# Reading a nanobody interface, one mutant at a time

The target is the VRR-NUC domain-containing protein from Pseudomonadota, and the binder is a nanobody. Residues are numbered straight along each chain.

Target sequence: MMTVEKDIEKYLIKRAKEIGALVRKCQWVGHNHCPDRILMLPHMTLWVEVKAPKQKPRAGQQREHERMRQHGQWVTVVASRADVDCLIAKLNDSES

Starting nanobody, the first template: QVQLVESGGGSVQAGGSLRLSCAASGTIDRIAGIGWFRQAPGKEREGVAALDALQYITYYADSVKGRFTVSLDNAKNTVYLQMNSLKPEDTALYYCAATRRLRWSFDAPSDYRYWGQGTQVTVSA

Computed backbone of the complex, before any changes:
């Protein structure tokens, strides 16, 4: 039986692959709060944290995400299948 | 394919507050950035505040930091600009703007393709 968070993550992987992303599970060695997944597209790389519905990143995760953004990384959070659909729409149809 | 309609402008005394609204319609799920510009007579249009809709982070011009707050109501597809501690120099025509470009600068008008009609804000001494 799959948890709601694992269901959302599986859906993210499926939808990201459909638009041509290389998707990998991520973990820092020696540091905390790595986002769950990296999505690699030909023209950008995006880090995604997956949460159960109505949950937000903990304070330590928020600080790590901001630090990553300050170093040029794209970091976002999804907490539903709808969030995933919205994210994928932005990645698939963005204007250059 | 994106329409933006501003509202909430008006006249207020210095030190007062106003909340501007920008209602978005059309293919809005593909908007990557949305924000606010302003233009006073005889001056260039300047960026005020914006929301990155991919990462849900915000940007502010130095002149408004701590006084203005941009926020989003997803249920209404409406972006707000809460303007507190208003000063006469905040008097301007305020525009809502949106971009579908993933790489954009919050304060660069040329990065935004979709624009509202503008709403006037007048702050009296």
């Amino acid at each position: 039986m799959m948890t709601v968070e694992k269901d959302i993550e599986k859906y993210l992987i499926k939808r990201a692959k459909e638009i041509g992303a290389l998707v990998r599970k991520c973990q820092w060695v020696g540091h905390n709060h790595c986002p769950d997944r990296i999505l690699m597209l030909p023209h950008m790389t995006l880090w995604v944290e997956v949460k159960a519905p109505k949950q937000k990143p903990r304070a330590g995760q928020q600080r790590e995400h901001e630090r990553m953004r300050q170093h040029g990384q794209w970091v976002t959070v999804v907490a539903s299948r709808a969030d995933v659909d919205c994210l994928i729409a932005k990645l698939n149809d963005s204007e250059s | 394919q994106v329409q933006l309609v501003e509202s909430g402008g008006g006249s207020v005394q210095a030190g007062g507050s106003l909340r501007l609204s920008c209602a978005a319609s059309g293919t809005i799920d593909r908007i990557a950035g949305i924000g606010w510009f302003r233009q006073a007579p005889g001056k260039e249009r300047e960026g005020v505040a914006a929301l990155d809709a991919l990462q849900y982070i915000t940007y502010y011009a130095d002149s408004v930091k701590g006084r203005f707050t941009v926020s989003l109501d997803n249920a209404k597809n409406t972006v707000y600009l809460q303007m507190n501690s208003l000063k006469p120099e905040d008097t301007a025509l305020y525009y809502c703007a949106a971009t579908r470009r993933l790489r954009w600068s919050f304060d660069a008008p040329s990065d935004y393709r979709y624009w509202g009609q503008g709403t006037q804000v007048t702050v009296s001494a």

Every structure and outcome below is a computer model's prediction, and none has been tested at the bench.

## Trial 1: positions 100, 101, 103 and 114

In which direction do R to T at position 100, R to Y at 101, R to A at 103 and Y to F at 114 push binding?

Prediction: Downward. The template stays. All four sit in CDR3. In the template, R103 hydrogen-bonds to the backbone of the target's H43 and lies against its W74, while R100 only grazes D93, S94 and E95. R101 and Y114 have no steady contact. The mutant gets no reliable pose, so its contacts can't be read. Alanine is too short to replace R103's reach, a plausible cause, but the four changes come together.

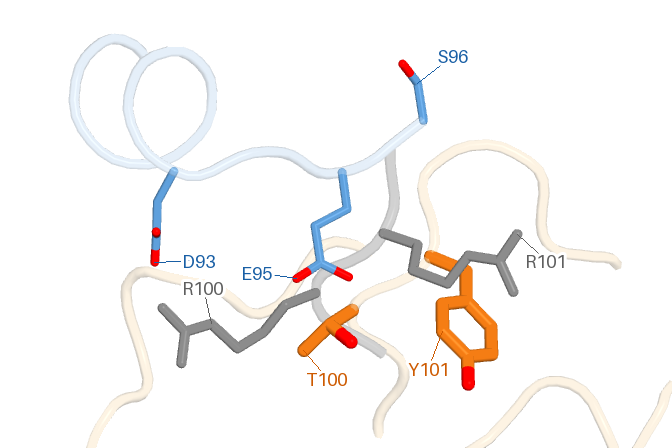
Changes R to T at position 100 and R to Y at 101 near target residues D93, E95 and S96, with the old side chains gray, the new ones orange and the target blue. Here and below, any dashes link polar atoms that lie close in one sampled model; the text follows the consensus of the predictions, so the two can differ.

## Trial 2: position 102

Is this binder improved by L to R at position 102?

Prediction: It appears not; binding worsens, and by a lot. The template stays. L102, in CDR3, rests on the target's W74 and S94. The change swaps a greasy side chain for a longer, charged one. The model can't place this mutant with confidence, so the contacts don't explain the drop.

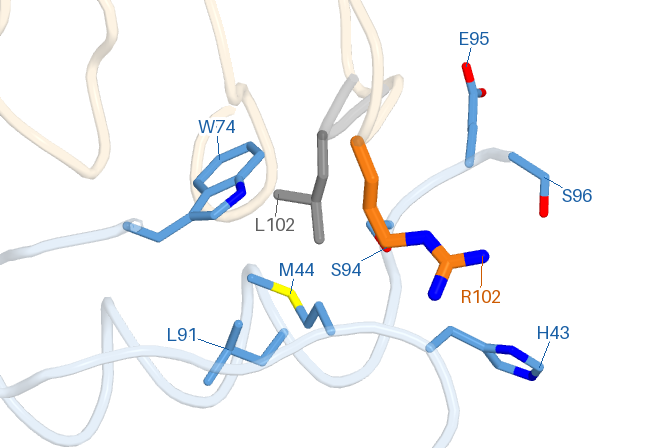
Change L to R at position 102, laid onto the template's pose, near target residues W74, S94 and E95.

## Trial 3: positions 101, 103, 105 and 106

Can you tell me whether R to S at position 101, R to K at 103, S to L at 105 and F to W at 106 improve or worsen binding to the target?

Prediction: They worsen it, heavily. The template stays. Of these CDR3 residues, only R103 has steady contacts in the template, with H43's backbone and W74. K103 keeps the positive charge, yet the mutant has no dependable pose. With four changes at once, none can be singled out.

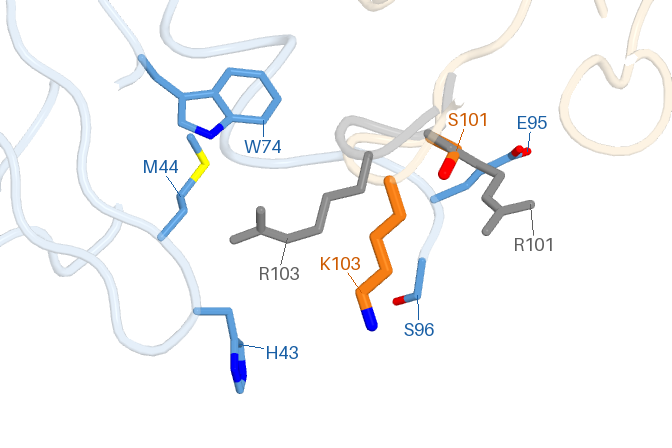
Changes R to K at position 103 and R to S at 101, laid onto the template's pose, near target residues H43, W74 and S96.

## Trial 4: position 32

Before I put A to M at position 32 on the order sheet, tell me: does it hurt binding to the target?

Prediction: No, it actually helps, and the mutant becomes the template. A32, in CDR1, has no steady contact with the target. M32 reaches K90 and S94, and L102 gains a backbone-to-backbone hydrogen bond with E95. The likely reason is size: methionine is long enough to cover surface that alanine leaves bare.

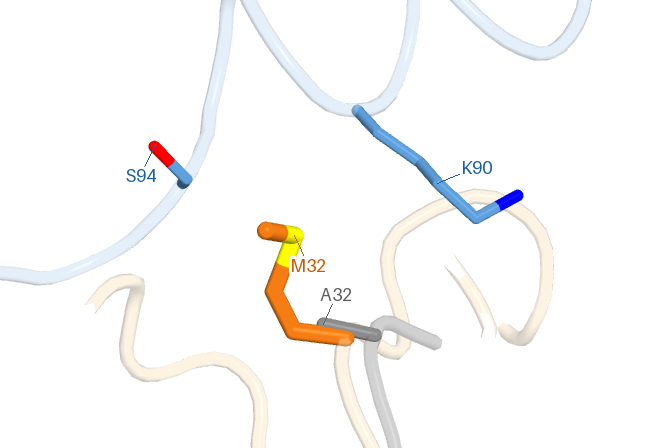
Change A to M at position 32 beside target residues K90 and S94.

## Trial 5: position 30

In which direction does R to P at position 30 push binding?

Prediction: Upward. This mutant is the new template. R30, in CDR1, touches the target's D93 and forms a salt bridge with it. P30 keeps the touch but can't keep the salt bridge, since proline has no charge. Elsewhere, R100 trades its salt bridge with D93 for one with E95, L54 reaches L46, and L102 touches S94. These contacts only partly explain a gain that costs two salt bridges and adds one.

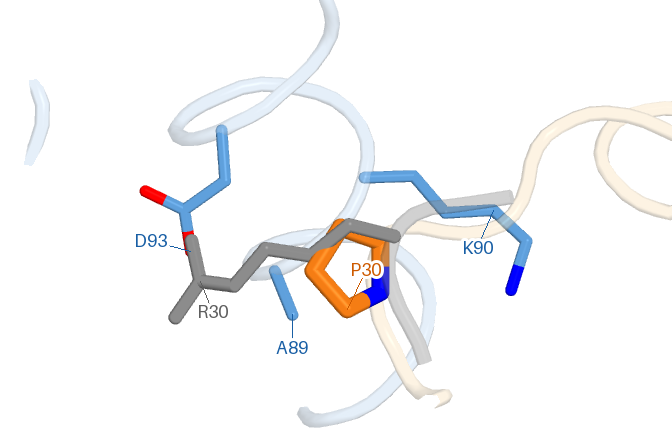
Change R to P at position 30 near target residues A89, K90 and D93.

## Trial 6: positions 29, 100, 102 and 108

Is this binder improved by D to A at position 29, R to K at 100, L to R at 102 and A to N at 108?

Prediction: It appears so, and the mutant becomes the template. In CDR1, A29 keeps the backbone hydrogen bond to K90 that D29 makes. In CDR3, K100 stays against E95 but loses R100's salt bridge there. R102 keeps L102's contacts with M44, W74 and S94, then adds hydrogen bonds to S94 and contact with E95. N108, like A108, has no steady contact. A positive charge at 102 plausibly suits the acidic E95, though the credit can't be divided among four changes. The same L to R change fared badly alone in trial 2, so its setting seems to matter.

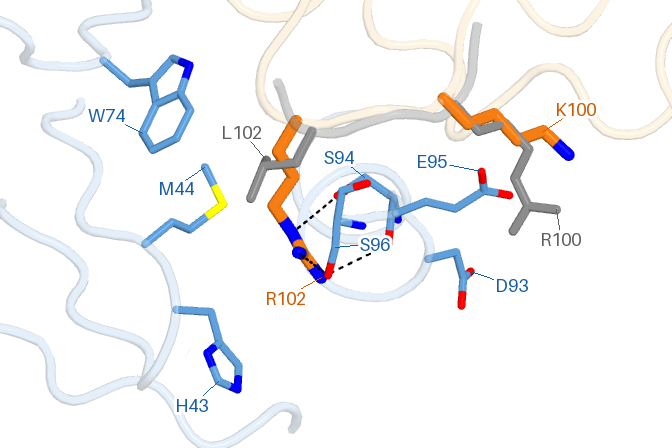
Changes L to R at position 102 and R to K at 100 near target residues M44, W74, S94 and E95.

## Trial 7: positions 54, 100, 102 and 103

Can you tell me whether L to V at position 54, K to H at 100, R to H at 102 and R to I at 103 improve or worsen binding to the target?

Prediction: They worsen it, by a wide margin. The template stays. L54, in CDR2, covers the target's W74 and K90; the three CDR3 residues hold W74, S94 and E95 between them. The mutant has no trustworthy pose. Trimming L54 and weakening the positive charge in CDR3 could both contribute, but the trial can't separate them.

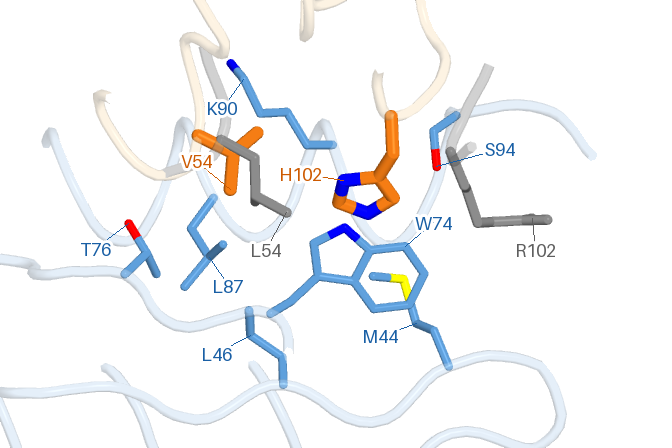
Changes R to H at position 102 and L to V at 54, laid onto the template's pose, near target residues W74, K90 and S94.

## Trial 8: positions 30, 57, 100 and 103

Before I put P to V at position 30, I to T at 57, K to E at 100 and R to L at 103 on the order sheet, tell me: do they hurt binding to the target?

Prediction: Yes, binding suffers badly. The template stays. P30 touches D93, I57 in CDR2 touches R69, K100 sits by E95, and R103 lies on W74. In the mutant, the whole pose shifts and all four positions lose steady contact. A negative E100 would probably be repelled by E95, but the other changes may share the blame.

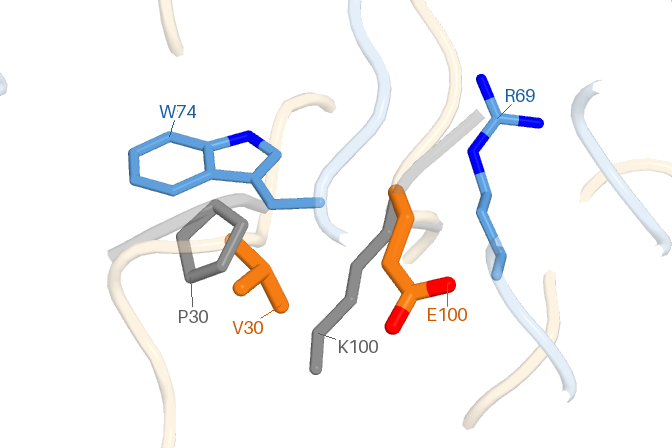
Changes P to V at position 30 and K to E at 100, with the old binder laid onto the new pose, near target residues R69 and W74.

## Trial 9: position 103

In which direction does R to S at position 103 push binding?

Prediction: Downward. The template stays. This change isolates the position: R103 lies against W74, and S103 has no steady contact. M32 moves onto W74, but that doesn't make up the predicted loss. Serine is probably too small to cover the broad tryptophan.

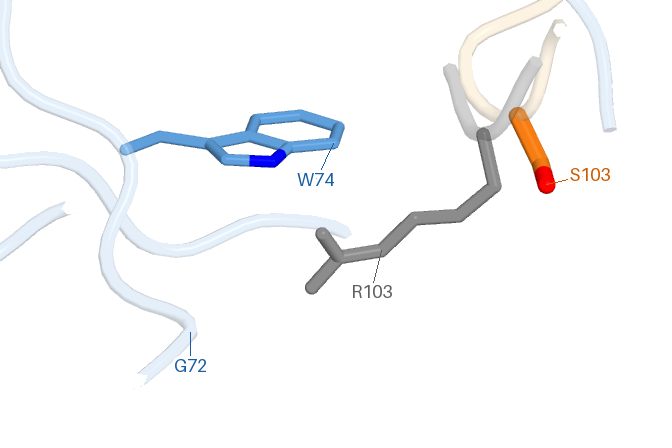
Change R to S at position 103 near target residues G72 and W74.

## Trial 10: position 54

Is this binder improved by L to E at position 54?

Prediction: It appears not; binding worsens sharply. The template stays. L54 covers W74 and K90, and its backbone hydrogen-bonds to T76. The mutant has no pose worth trusting. A charged glutamate is likely a poor swap for a greasy side chain against W74, even with the positive K90 nearby.

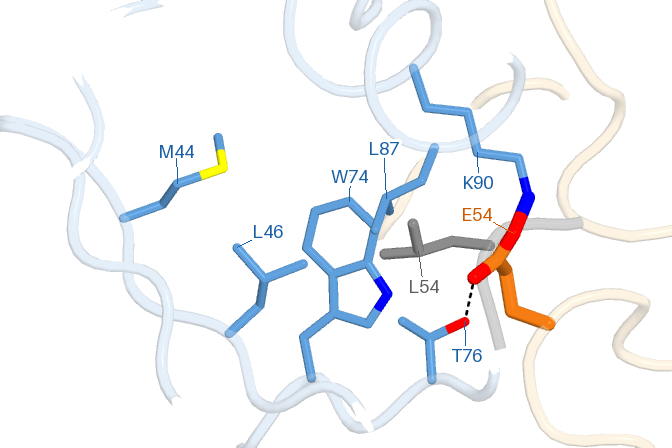
Change L to E at position 54 near target residues L46, W74, T76 and K90.

## Trial 11: position 100

Can you tell me whether K to H at position 100 improves or worsens binding to the target?

Prediction: It worsens it, greatly. The template stays. H100 keeps K100's contact and backbone hydrogen bond with E95, so the local picture barely changes. Farther off, A29 loses its backbone hydrogen bond to K90, and L54 loses contact with K90. Histidine is usually uncharged, so a weaker pull towards E95 may contribute, but the contacts don't fully explain so large a drop.

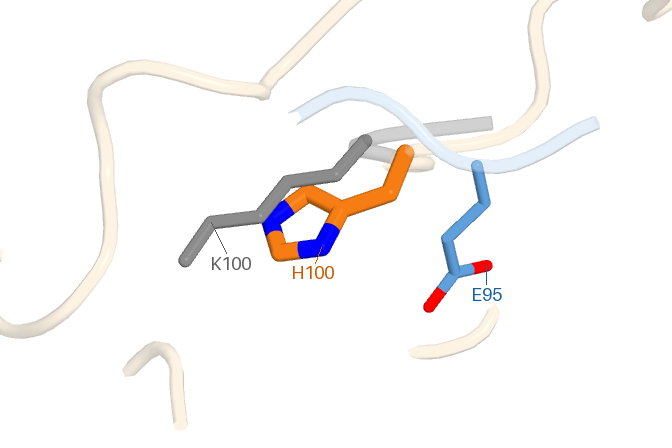
Change K to H at position 100 beside target residue E95.

## Trial 12: position 31

Before I put I to F at position 31 on the order sheet, tell me: does it hurt binding to the target?

Prediction: No, it actually helps, and the mutant becomes the template. I31 and F31, in CDR1, both just graze K90. The gains are next door: A29 now touches C86, and P30 touches A89. The bulkier phenylalanine may work indirectly, by nudging its neighbors closer.

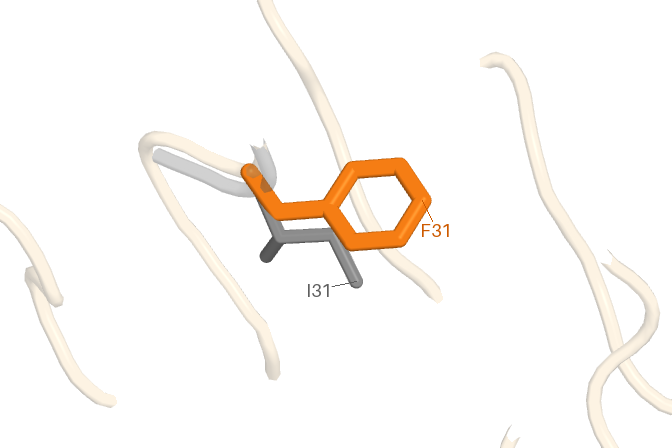
Change I to F at position 31, with no target residue close enough to be drawn.

## Trial 13: positions 30, 57, 101 and 103

In which direction do P to R at position 30, I to S at 57, R to V at 101 and R to Y at 103 push binding?

Prediction: Downward, and steeply. The template stays. R30 regains a salt bridge with D93, and Y103 still covers W74. But S57 hardly meets R69, and V101 loses R101's hydrogen bond to S96's backbone, as valine's side chain can't form one. Y103 also gives up R103's bond to G72's backbone. These losses may outweigh the new salt bridge, though no single change can be blamed.

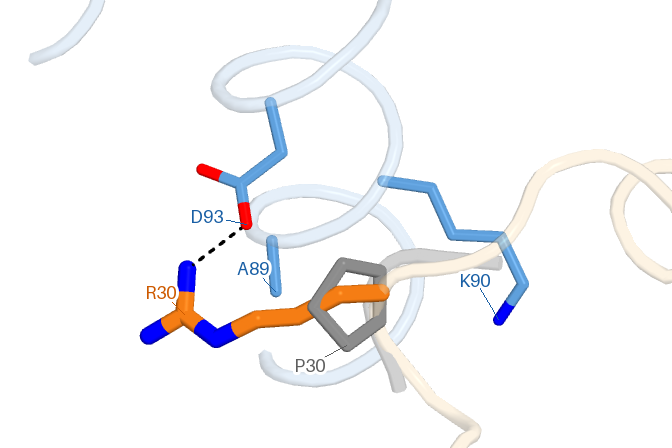
Change P to R at position 30 near target residues A89, K90 and D93.

## Trial 14: position 102

Is this binder improved by R to L at position 102?

Prediction: It appears not; binding worsens. The template stays. R102 hydrogen-bonds to S94 and to the backbones of H43 and S94, and spreads from H43 to S96. L102 keeps only M44, W74 and the backbone pairing with E95. Leucine has neither the charge nor the hydrogen-bonding groups to replace the rest, a likely reason for the drop.

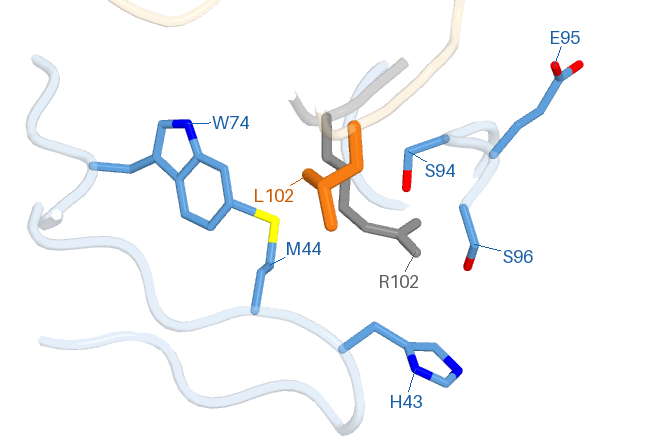
Change R to L at position 102 near target residues H43, M44, W74, S94 and E95.

## Trial 15: positions 31, 54, 57 and 101

Can you tell me whether F to W at position 31, L to I at 54, I to T at 57 and R to H at 101 improve or worsen binding to the target?

Prediction: They worsen it, severely. The template stays. I54 keeps its contacts and adds L87, and H101 keeps its bond to S96's backbone. T57, however, scarcely meets R69, and A29 loses both C86 and its backbone bond to K90. The smaller, more polar T57 may contribute, but the four changes can't be untangled.

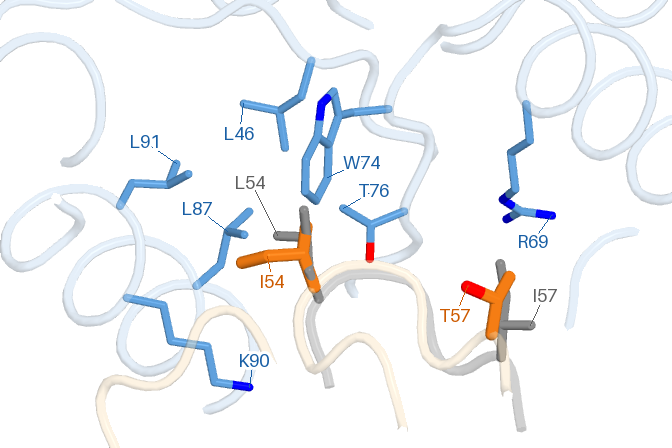
Changes L to I at position 54 and I to T at 57 near target residues R69, W74, T76 and L87.

## Trial 16: position 28

Before I put I to L at position 28 on the order sheet, tell me: does it hurt binding to the target?

Prediction: No, it's essentially neutral. The template stays. Neither I28 nor L28, in CDR1, has steady contact with the target, and the two side chains are alike in size and greasiness, which fits the flat result.

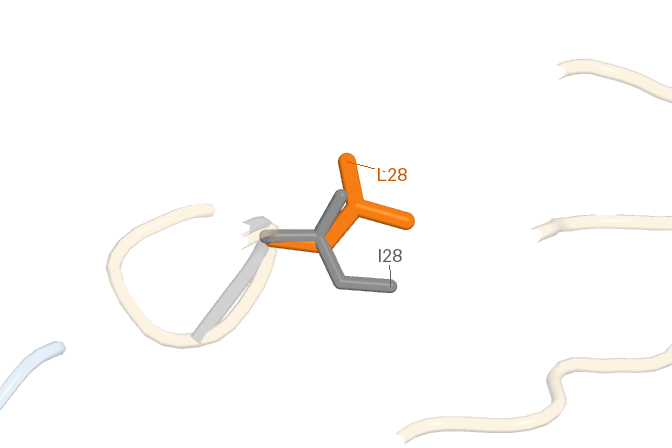
Change I to L at position 28, with no target residue close enough to be drawn.

## What this target wants from a binder

The best design overall is the mutant from trial 12, predicted to bind far better than the starting nanobody.

Final sequence: QVQLVESGGGSVQAGGSLRLSCAASGTIAPFMGIGWFRQAPGKEREGVAALDALQYITYYADSVKGRFTVSLDNAKNTVYLQMNSLKPEDTALYYCAATKRRRWSFDNPSDYRYWGQGTQVTVSA

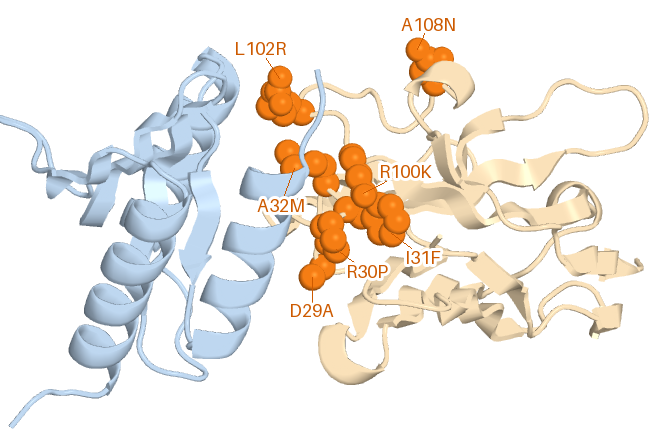
The whole final complex, with the target pale blue, the binder pale orange and the side chains that differ from the start shown as orange spheres.

The predictions favor a binder that covers W74 and brings positive charge to the acidic D93 and E95. At position 103, keep arginine: serine alone loses ground, and every mixed set that replaces it does too. At 100, lysine serves well beside D93 and E95, and histidine alone is costly. At 102, arginine pays off in the later template but not in the first, so test it in context.

In CDR2, the predictions favor leucine at 54, against W74 and K90, and clearly disfavor glutamate. Isoleucine at 57, on R69, looks worth keeping, though its replacements were only tried in groups. The same doubt covers R101, which holds S96's backbone.

In CDR1, methionine at 32 adds useful reach, proline at 30 beats arginine when tested alone, and phenylalanine at 31 helps without much contact of its own. Avoid short side chains over W74, negative charge near E95, and wholesale swaps in CDR3.